Mutating a nanobody against a TfoX N-terminal domain-containing protein

The target is a TfoX N-terminal domain-containing protein from Asticcacaulis.

Target sequence: MAYSDVTAMKVRDALGAVDISEKQMMGGLVFLINGNMTVSIKTLKTGVEQFMFRPGKDREDEALTIPGTRPMIHGGRRMTGFLFIDADDCDDVAFTQLLTMSRGFALLLPPK

Starting nanobody, numbered sequentially rather than by an antibody scheme: QVQLVESGGGLVQPGRSLRLSCAASGYISDFFLVAWYRQAPGKQRELVASITDVGDTNYADSVKGRFTISRDNGKNTVYLQMNSLKPEDTAVYYCNVFGSDYWGQGTQVTVSS

Co-folded model of the target and the binder:
Amino acid sequence: MAYSDVTAMKVRDALGAVDISEKQMMGGLVFLINGNMTVSIKTLKTGVEQFMFRPGKDREDEALTIPGTRPMIHGGRRMTGFLFIDADDCDDVAFTQLLTMSRGFALLLPPK
Amino acid sequence: QVQLVESGGGLVQPGRSLRLSCAASGYISDFFLVAWYRQAPGKQRELVASITDVGDTNYADSVKGRFTISRDNGKNTVYLQMNSLKPEDTAVYYCNVFGSDYWGQGTQVTVSS
Repeated sequence: MAYSDVTAMKVRDALGAVDISEKQMMGGLVFLINGNMTVSIKTLKTGVEQFMFRPGKDREDEALTIPGTRPMIHGGRRMTGFLFIDADDCDDVAFTQLLTMSRGFALLLPPK
Repeated sequence: QVQLVESGGGLVQPGRSLRLSCAASGYISDFFLVAWYRQAPGKQRELVASITDVGDTNYADSVKGRFTISRDNGKNTVYLQMNSLKPEDTAVYYCNVFGSDYWGQGTQVTVSS
């Protein structure tokens, strides 16, 4: 498991007190709202810290206008609703925008 | 840790059907993306089908219209319904959650006359 405690605290503070849980998965830490994946953090073996955000299909194109974001590609196919950004490319403005979109999406989903 | 176990493979004639099962020891609903992969001898492992926790699916072009991925969170299981099987579908089939380095034993599917 590899993730930054400092970055985890930043995410916790930004998500607030709404029914949030955390799970260590995918080699990092995943944050869930009502059991729905919202954002994850991971430190790659290269030392690069990476966010995965879930703005959802409706806001994905808006989110991808933020410099440094990349669509999630799985098996050669774009998996809509998800994106990656390296922490070094994710300033406080980008972080707030991406997290707000992802939190909003997760809150629209049924609780798990 | 979630453990994933594949089952349902076998030897079948072309044109027949099989249903593969991917059973999880943890809550499969906790994973936002689960997928089936396959690997034929001497080939790279390839994505066959995937399903998100909100039910969005994707399929490889070679199986689209013939295979259907589904999930049953109550049974903690993801399925791959494989219809109209062809010899080209012969492979070991694996299920996995996105981001996991863990791979199970897989289940062998052999399509032969």

All structures and binding effects are predicted by modelling, not measured.

The first candidate, L33Y/D53I, appears highly detrimental to predicted binding. In the starting nanobody, which serves as the baseline, Leu33 in CDR1 rests against target His74 and Met79, while Asp53 in CDR2 forms salt bridges with target Arg54 and Lys112. The variant cannot be placed reliably on the target. Removing the charge is a plausible cause, but the bulkier tyrosine may also contribute.

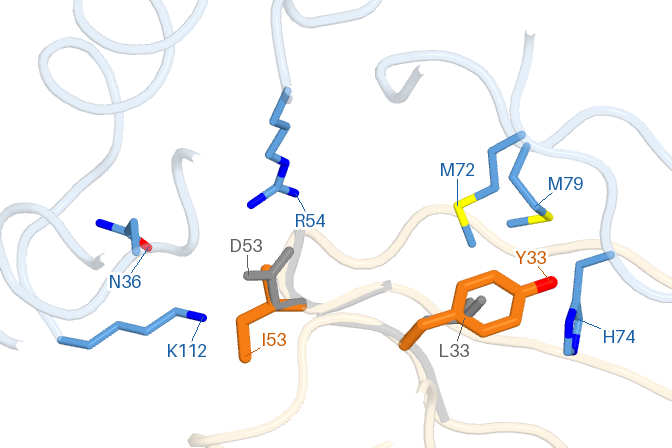
L33Y/D53I laid onto the baseline pose, with old side chains gray, new ones orange, and target residues, including Arg54, His74, Met79 and Lys112, blue. Here and below, any dashes link polar atoms that lie close in one sampled model; the text follows the consensus of the predictions, so the two can differ.

For the I28L/S29A variant, predicted affinity holds steady, and the baseline stays. Neither isoleucine nor leucine at CDR1 position 28 makes a lasting contact. Ala29 keeps the backbone hydrogen bond that Ser29 makes to target Lys112, so the serine hydroxyl seems dispensable.

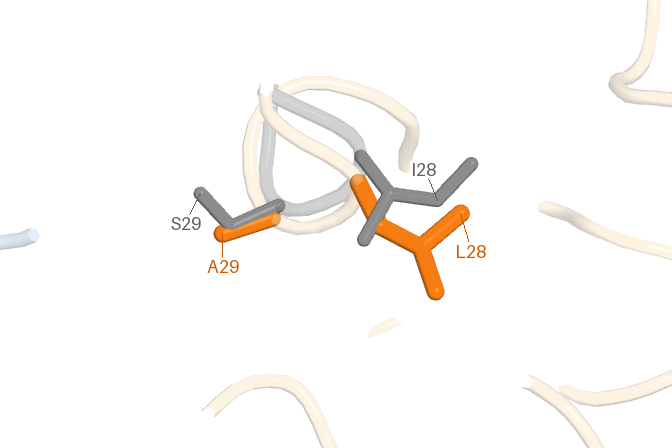
The nanobody side chains changed by I28L/S29A.

Binding under D56G is predicted to be impaired. Asp56 in CDR2 only grazes target Lys57, yet the glycine variant has no dependable binding orientation. So marginal a contact does not explain the loss, though glycine may make the loop too flexible.

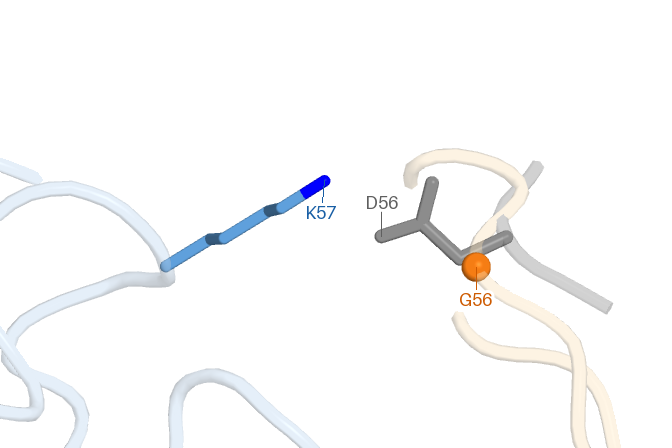
D56G beside target Lys57.

The modelled grip of the T52Q variant tightens greatly. Thr52 in CDR2 scarcely reaches target Met79, whereas the longer glutamine hydrogen-bonds to the backbone of target Thr80. Nanobody Asp56 also gains a hydrogen bond to Thr80, and framework Leu47 meets target Arg77, although nanobody Leu33 leaves target His74. An amide with enough reach probably helps anchor this target loop. This candidate becomes the baseline.

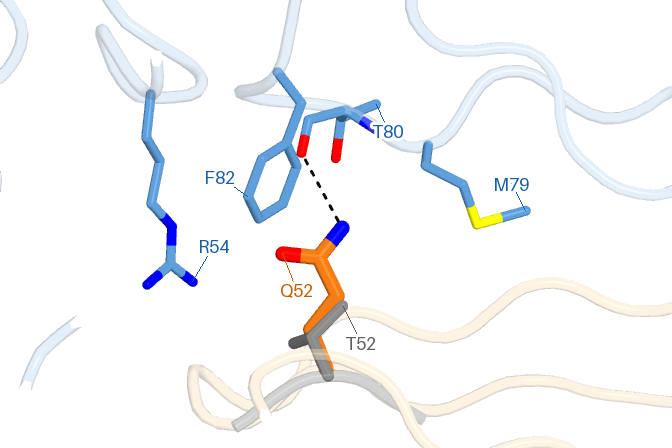
T52Q with target Arg54, Met79, Thr80 and Phe82.

With D30E/F98Y, the baseline is predicted to be outperformed, and both mutations are carried forward. Glu30 in CDR1 retains the salt bridge to target Lys23, and Tyr98 in CDR3 lies against target Met26, Met72 and His74, as phenylalanine does. These unchanged contacts neither explain the gain nor assign it to either mutation.

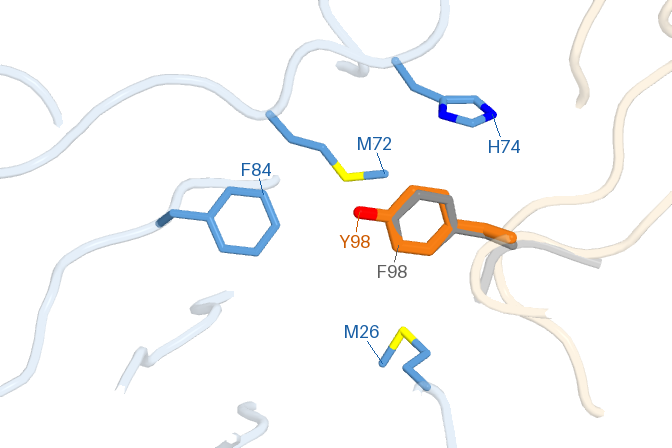
F98Y among target Met26, Met72, His74 and Phe84.

D56Q/Y98M appears severely detrimental to computed binding. Nanobody Gln56 preserves the hydrogen bond to target Thr80. Met98 keeps target Met26 and Met72 but trades His74 for Met52, and framework Leu47 loses target Arg77. Loss of the aromatic ring beside the histidine is a likely cause, although the mutations are not separated.

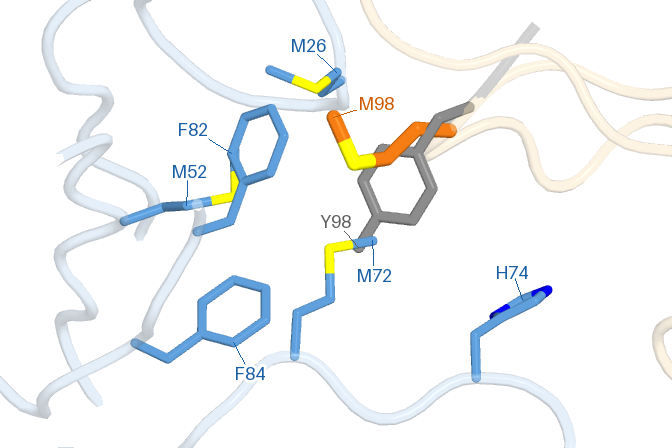
Y98M with target Met26, Met52, Met72 and His74.

For the E30P/D56E variant, expected affinity is about the same, and neither mutation is kept. Pro30 touches target Lys23 without the former salt bridge, while Glu56 exchanges the hydrogen bond to target Thr80 for a salt bridge to Lys57. Nanobody Phe32 also reaches target Met72. The gains and losses may cancel, or these polar contacts may matter little.

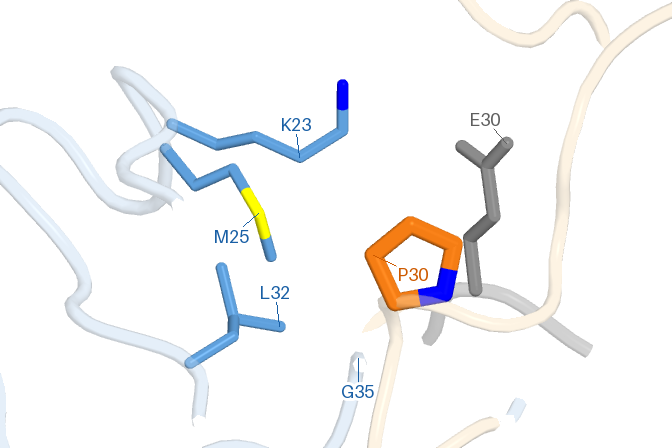
E30P near target Lys23 and Met25.

Predicted binding under D53Y is badly impaired, and the model finds no reliable arrangement for the complex. A large neutral ring replaces the carboxylate that pairs with target Arg54 and Lys112. Because this mutation stands alone, it points to nanobody Asp53 itself as important, presumably for its charge, its small size or both.

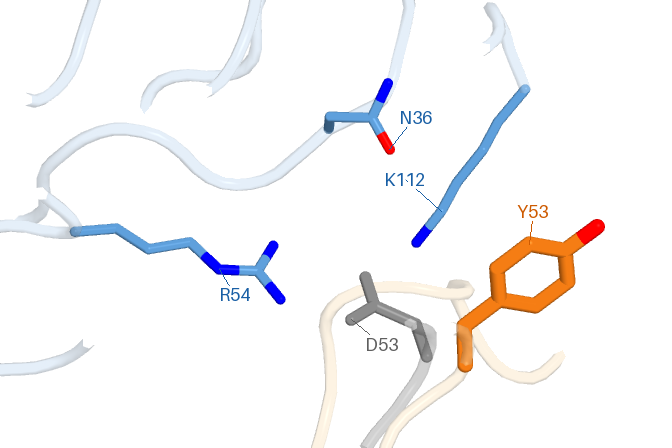
D53Y laid onto the baseline pose, with target Asn36, Arg54 and Lys112.

The computed grip of the Y59E variant neither tightens nor loosens, so tyrosine stays. This CDR2 position hydrogen-bonds to target Arg77 through its backbone, which glutamate does too. The added negative charge finds no salt bridge.

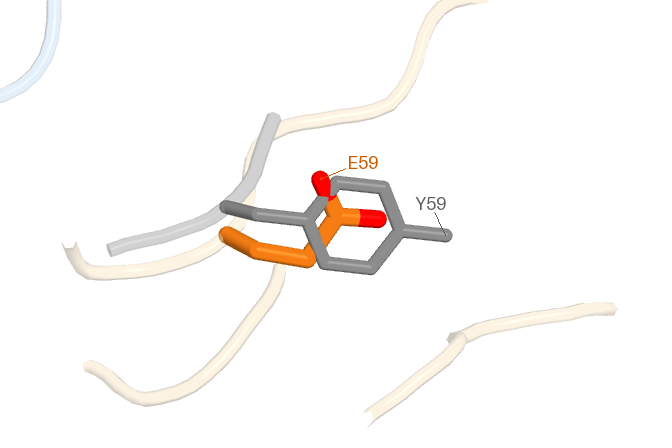
The nanobody side chain changed by Y59E.

If N58F is made, the baseline is expected to remain much the better binder. Asn58 in CDR2 hydrogen-bonds to target Arg77 and the backbone of Arg78, and lies against Met79. Phenylalanine, which lacks the amide, merely leans on Arg77. Nanobody Leu47 and Tyr59 lose their contacts with that arginine, and Leu33 replaces Tyr37 in packing against target His74. A compact polar residue seems to organize this part of the interface.

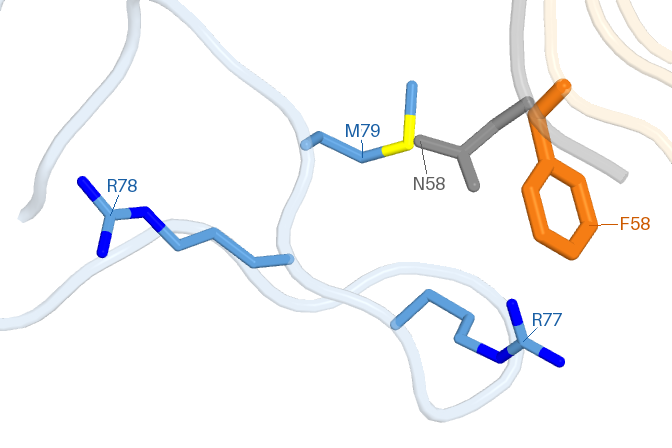
N58F with target Arg77, Arg78 and Met79.

F32I appears beneficial to predicted binding and joins the baseline. Phe32 in CDR1 sits in a hydrophobic patch of target Met26, Met37, Met52 and Phe82. Isoleucine keeps all but Met52, and framework Tyr37 stops packing against target His74. Lost contacts do not account for a gain, but the smaller, branched side chain may fit the patch more comfortably.

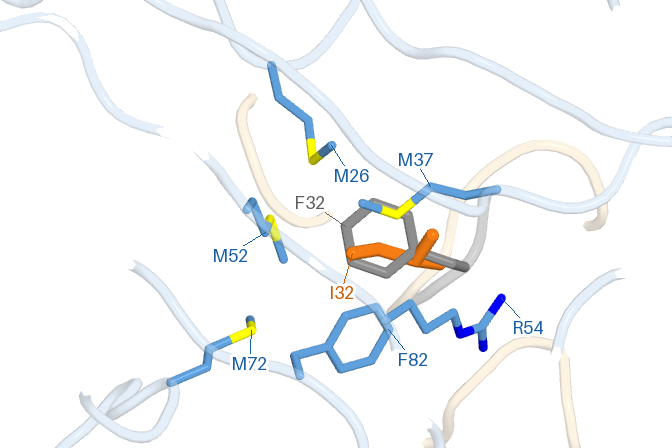
F32I among target Met26, Met37, Met52 and Phe82.

For the L33I/D53E variant, modelled affinity declines sharply. Ile33 contacts target Met72 and Phe82 in place of Met79. Glu53 retains the salt bridges to target Arg54 and Lys112 but no longer nestles against the lysine. Nanobody Tyr37 regains its packing with target His74, while Phe31 loses target Met25 and Asn58 loses its hydrogen bond to target Arg77. Conserving charge and hydrophobicity is apparently not enough when shape changes, though either mutation could be responsible.

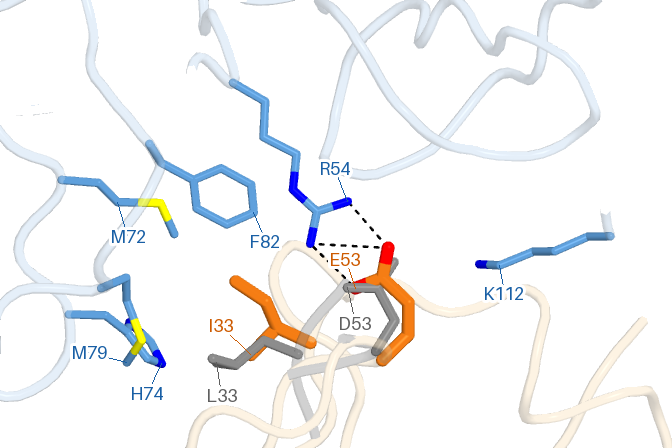
L33I/D53E with target Arg54, Met72, Met79, Phe82 and Lys112.

Binding under D53F/D56T is predicted to be heavily impaired, and the variant's placement is uncertain. Phe53 cannot replace the salt bridges to target Arg54 and Lys112, and whether Thr56 keeps the hydrogen bond to target Thr80 is unknown. The resemblance to D53Y suggests that the ring at position 53 could suffice to explain the loss.

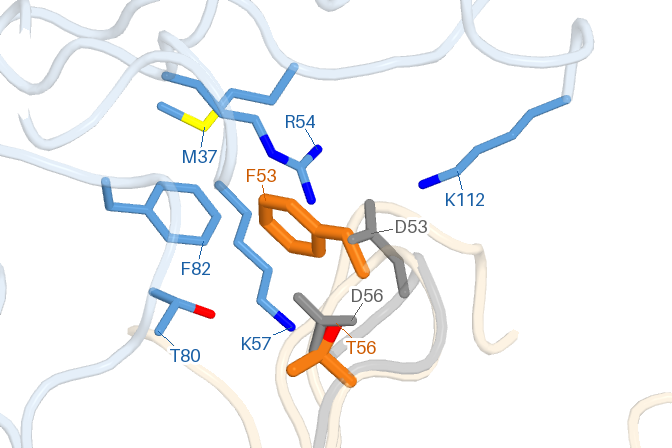
D53F/D56T laid onto the baseline pose, with target Arg54, Lys57, Thr80 and Lys112.

The predicted grip of the Y98F variant loosens. Either ring contacts target Met26, Met72 and His74, but with phenylalanine, nanobody Asn58 loses its hydrogen bond to target Arg77 and its contact with Met79, which nanobody Ile32 now touches. This reversion isolates the hydroxyl and suggests that F98Y contributes to the earlier paired gain. No hydrogen bond from the hydroxyl to the target is seen, so its effect may be indirect.

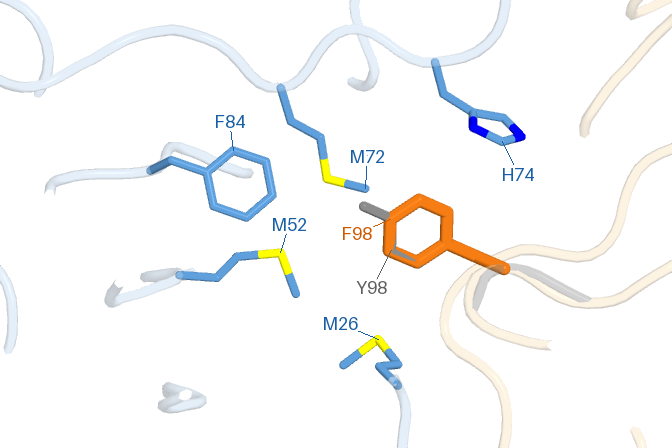
Y98F with target Met26, Met72 and His74.

If Y59W/Y98A is introduced, the baseline is predicted to be the better binder by far. Trp59 keeps the backbone hydrogen bond to target Arg77, but Ala98 only brushes target Met26 and His74. Nanobody Ile32 shifts from target Met26 to Met25, and nanobody Phe31 and Asn58 lose packing. New contacts, including a hydrogen bond from nanobody Gln52 to target Arg54, do not compensate. The space vacated by the ring at position 98 is the likelier cause.

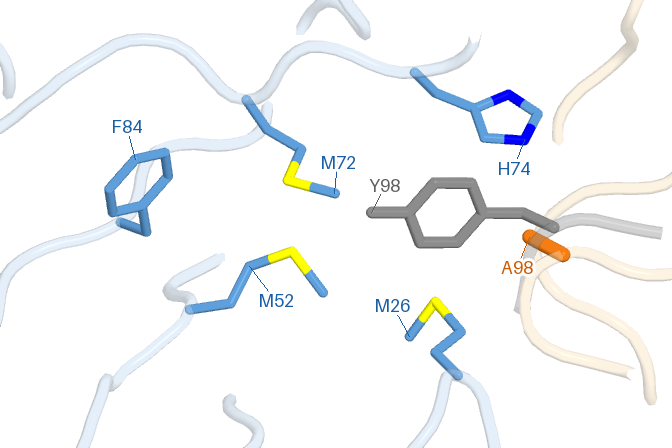
Y98A with target Met26, Met72 and His74.

N58Y/Y98I appears strongly detrimental to modelled binding. Tyr58 lies against target Arg77 and Met79 without the hydrogen bonds of asparagine, and Ile98 retains target His74 but not Met26 or Met72. Nanobody Phe31, Ile32 and Tyr59 also lose contacts, although Tyr37 regains its packing with target His74. Both mutated positions are already known to be sensitive in the model, so both may contribute.

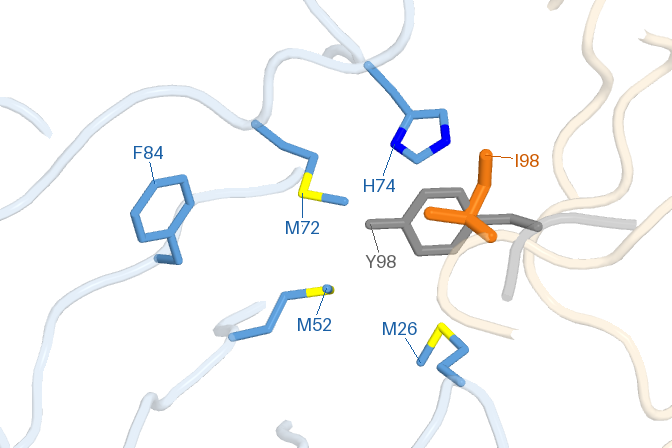
Y98I with target Met26, Met72 and His74.

For the S29W variant, computed affinity holds steady, and serine is retained. Trp29 in CDR1 keeps the backbone hydrogen bond to target Lys112 and also rests against that lysine. Extra contact with a flexible side chain seems to be worth little here.

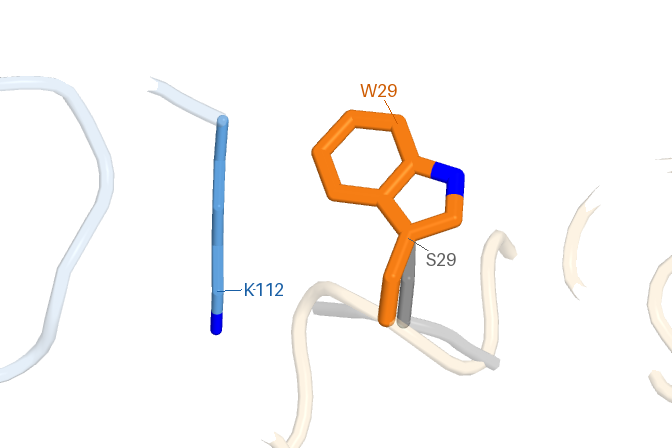
S29W beside target Lys112.

Predicted binding under L33V/Q52I is greatly impaired. Val33 still touches target Met79, but Ile52 gives up the hydrogen bond to the backbone of target Thr80 for a nonpolar contact with Phe82. Nanobody Asp56 and Asn58 lose their hydrogen bonds to target Thr80 and Arg77, respectively, and Phe31 leaves target Met25. Given the effect of T52Q, the missing glutamine is the probable cause, though valine may share in it.

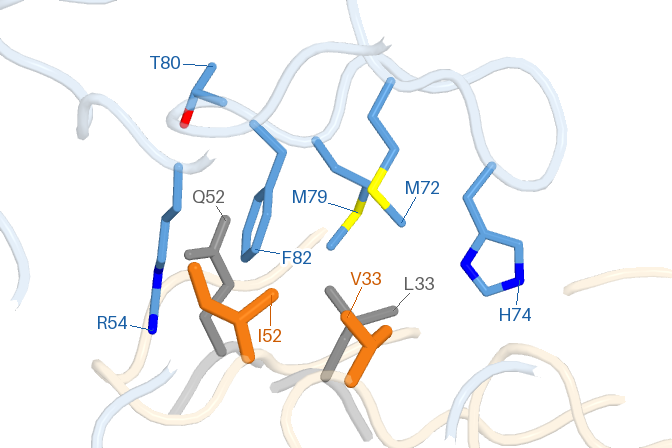
L33V/Q52I with target Met79, Thr80 and Phe82.

The best design overall carries D30E/F32I/T52Q/F98Y and is predicted to bind far better than the starting nanobody.

Final sequence: QVQLVESGGGLVQPGRSLRLSCAASGYISEFILVAWYRQAPGKQRELVASIQDVGDTNYADSVKGRFTISRDNGKNTVYLQMNSLKPEDTAVYYCNVYGSDYWGQGTQVTVSS

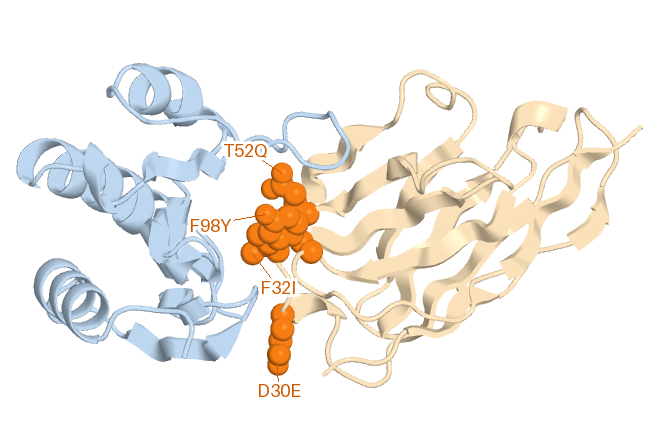
The final complex, with the target pale blue, the nanobody pale orange and the side chains of D30E/F32I/T52Q/F98Y as orange spheres.

Against this target, the predictions favor closely fitted polar side chains in CDR2: glutamine at 52 to reach the backbone of target Thr80, aspartate at 53 to pair with target Arg54 and Lys112, and asparagine at 58 to hydrogen-bond with target Arg77 and Arg78. On the methionine-rich surface, they favor an aromatic ring at binder position 98, with tyrosine ahead of phenylalanine, and isoleucine over phenylalanine at 32. Leucine is the prudent choice at 33, although it is never varied alone.

Binder positions 29 and 59, which bond through the backbone, tolerate very different side chains, and the acid at 30 can be replaced, at least alongside D56E. The predictions argue against glycine at 56, aromatic or nonpolar replacements at 53 and 58, and, on the evidence of paired mutations, isoleucine at 52 or a nonaromatic residue at 98.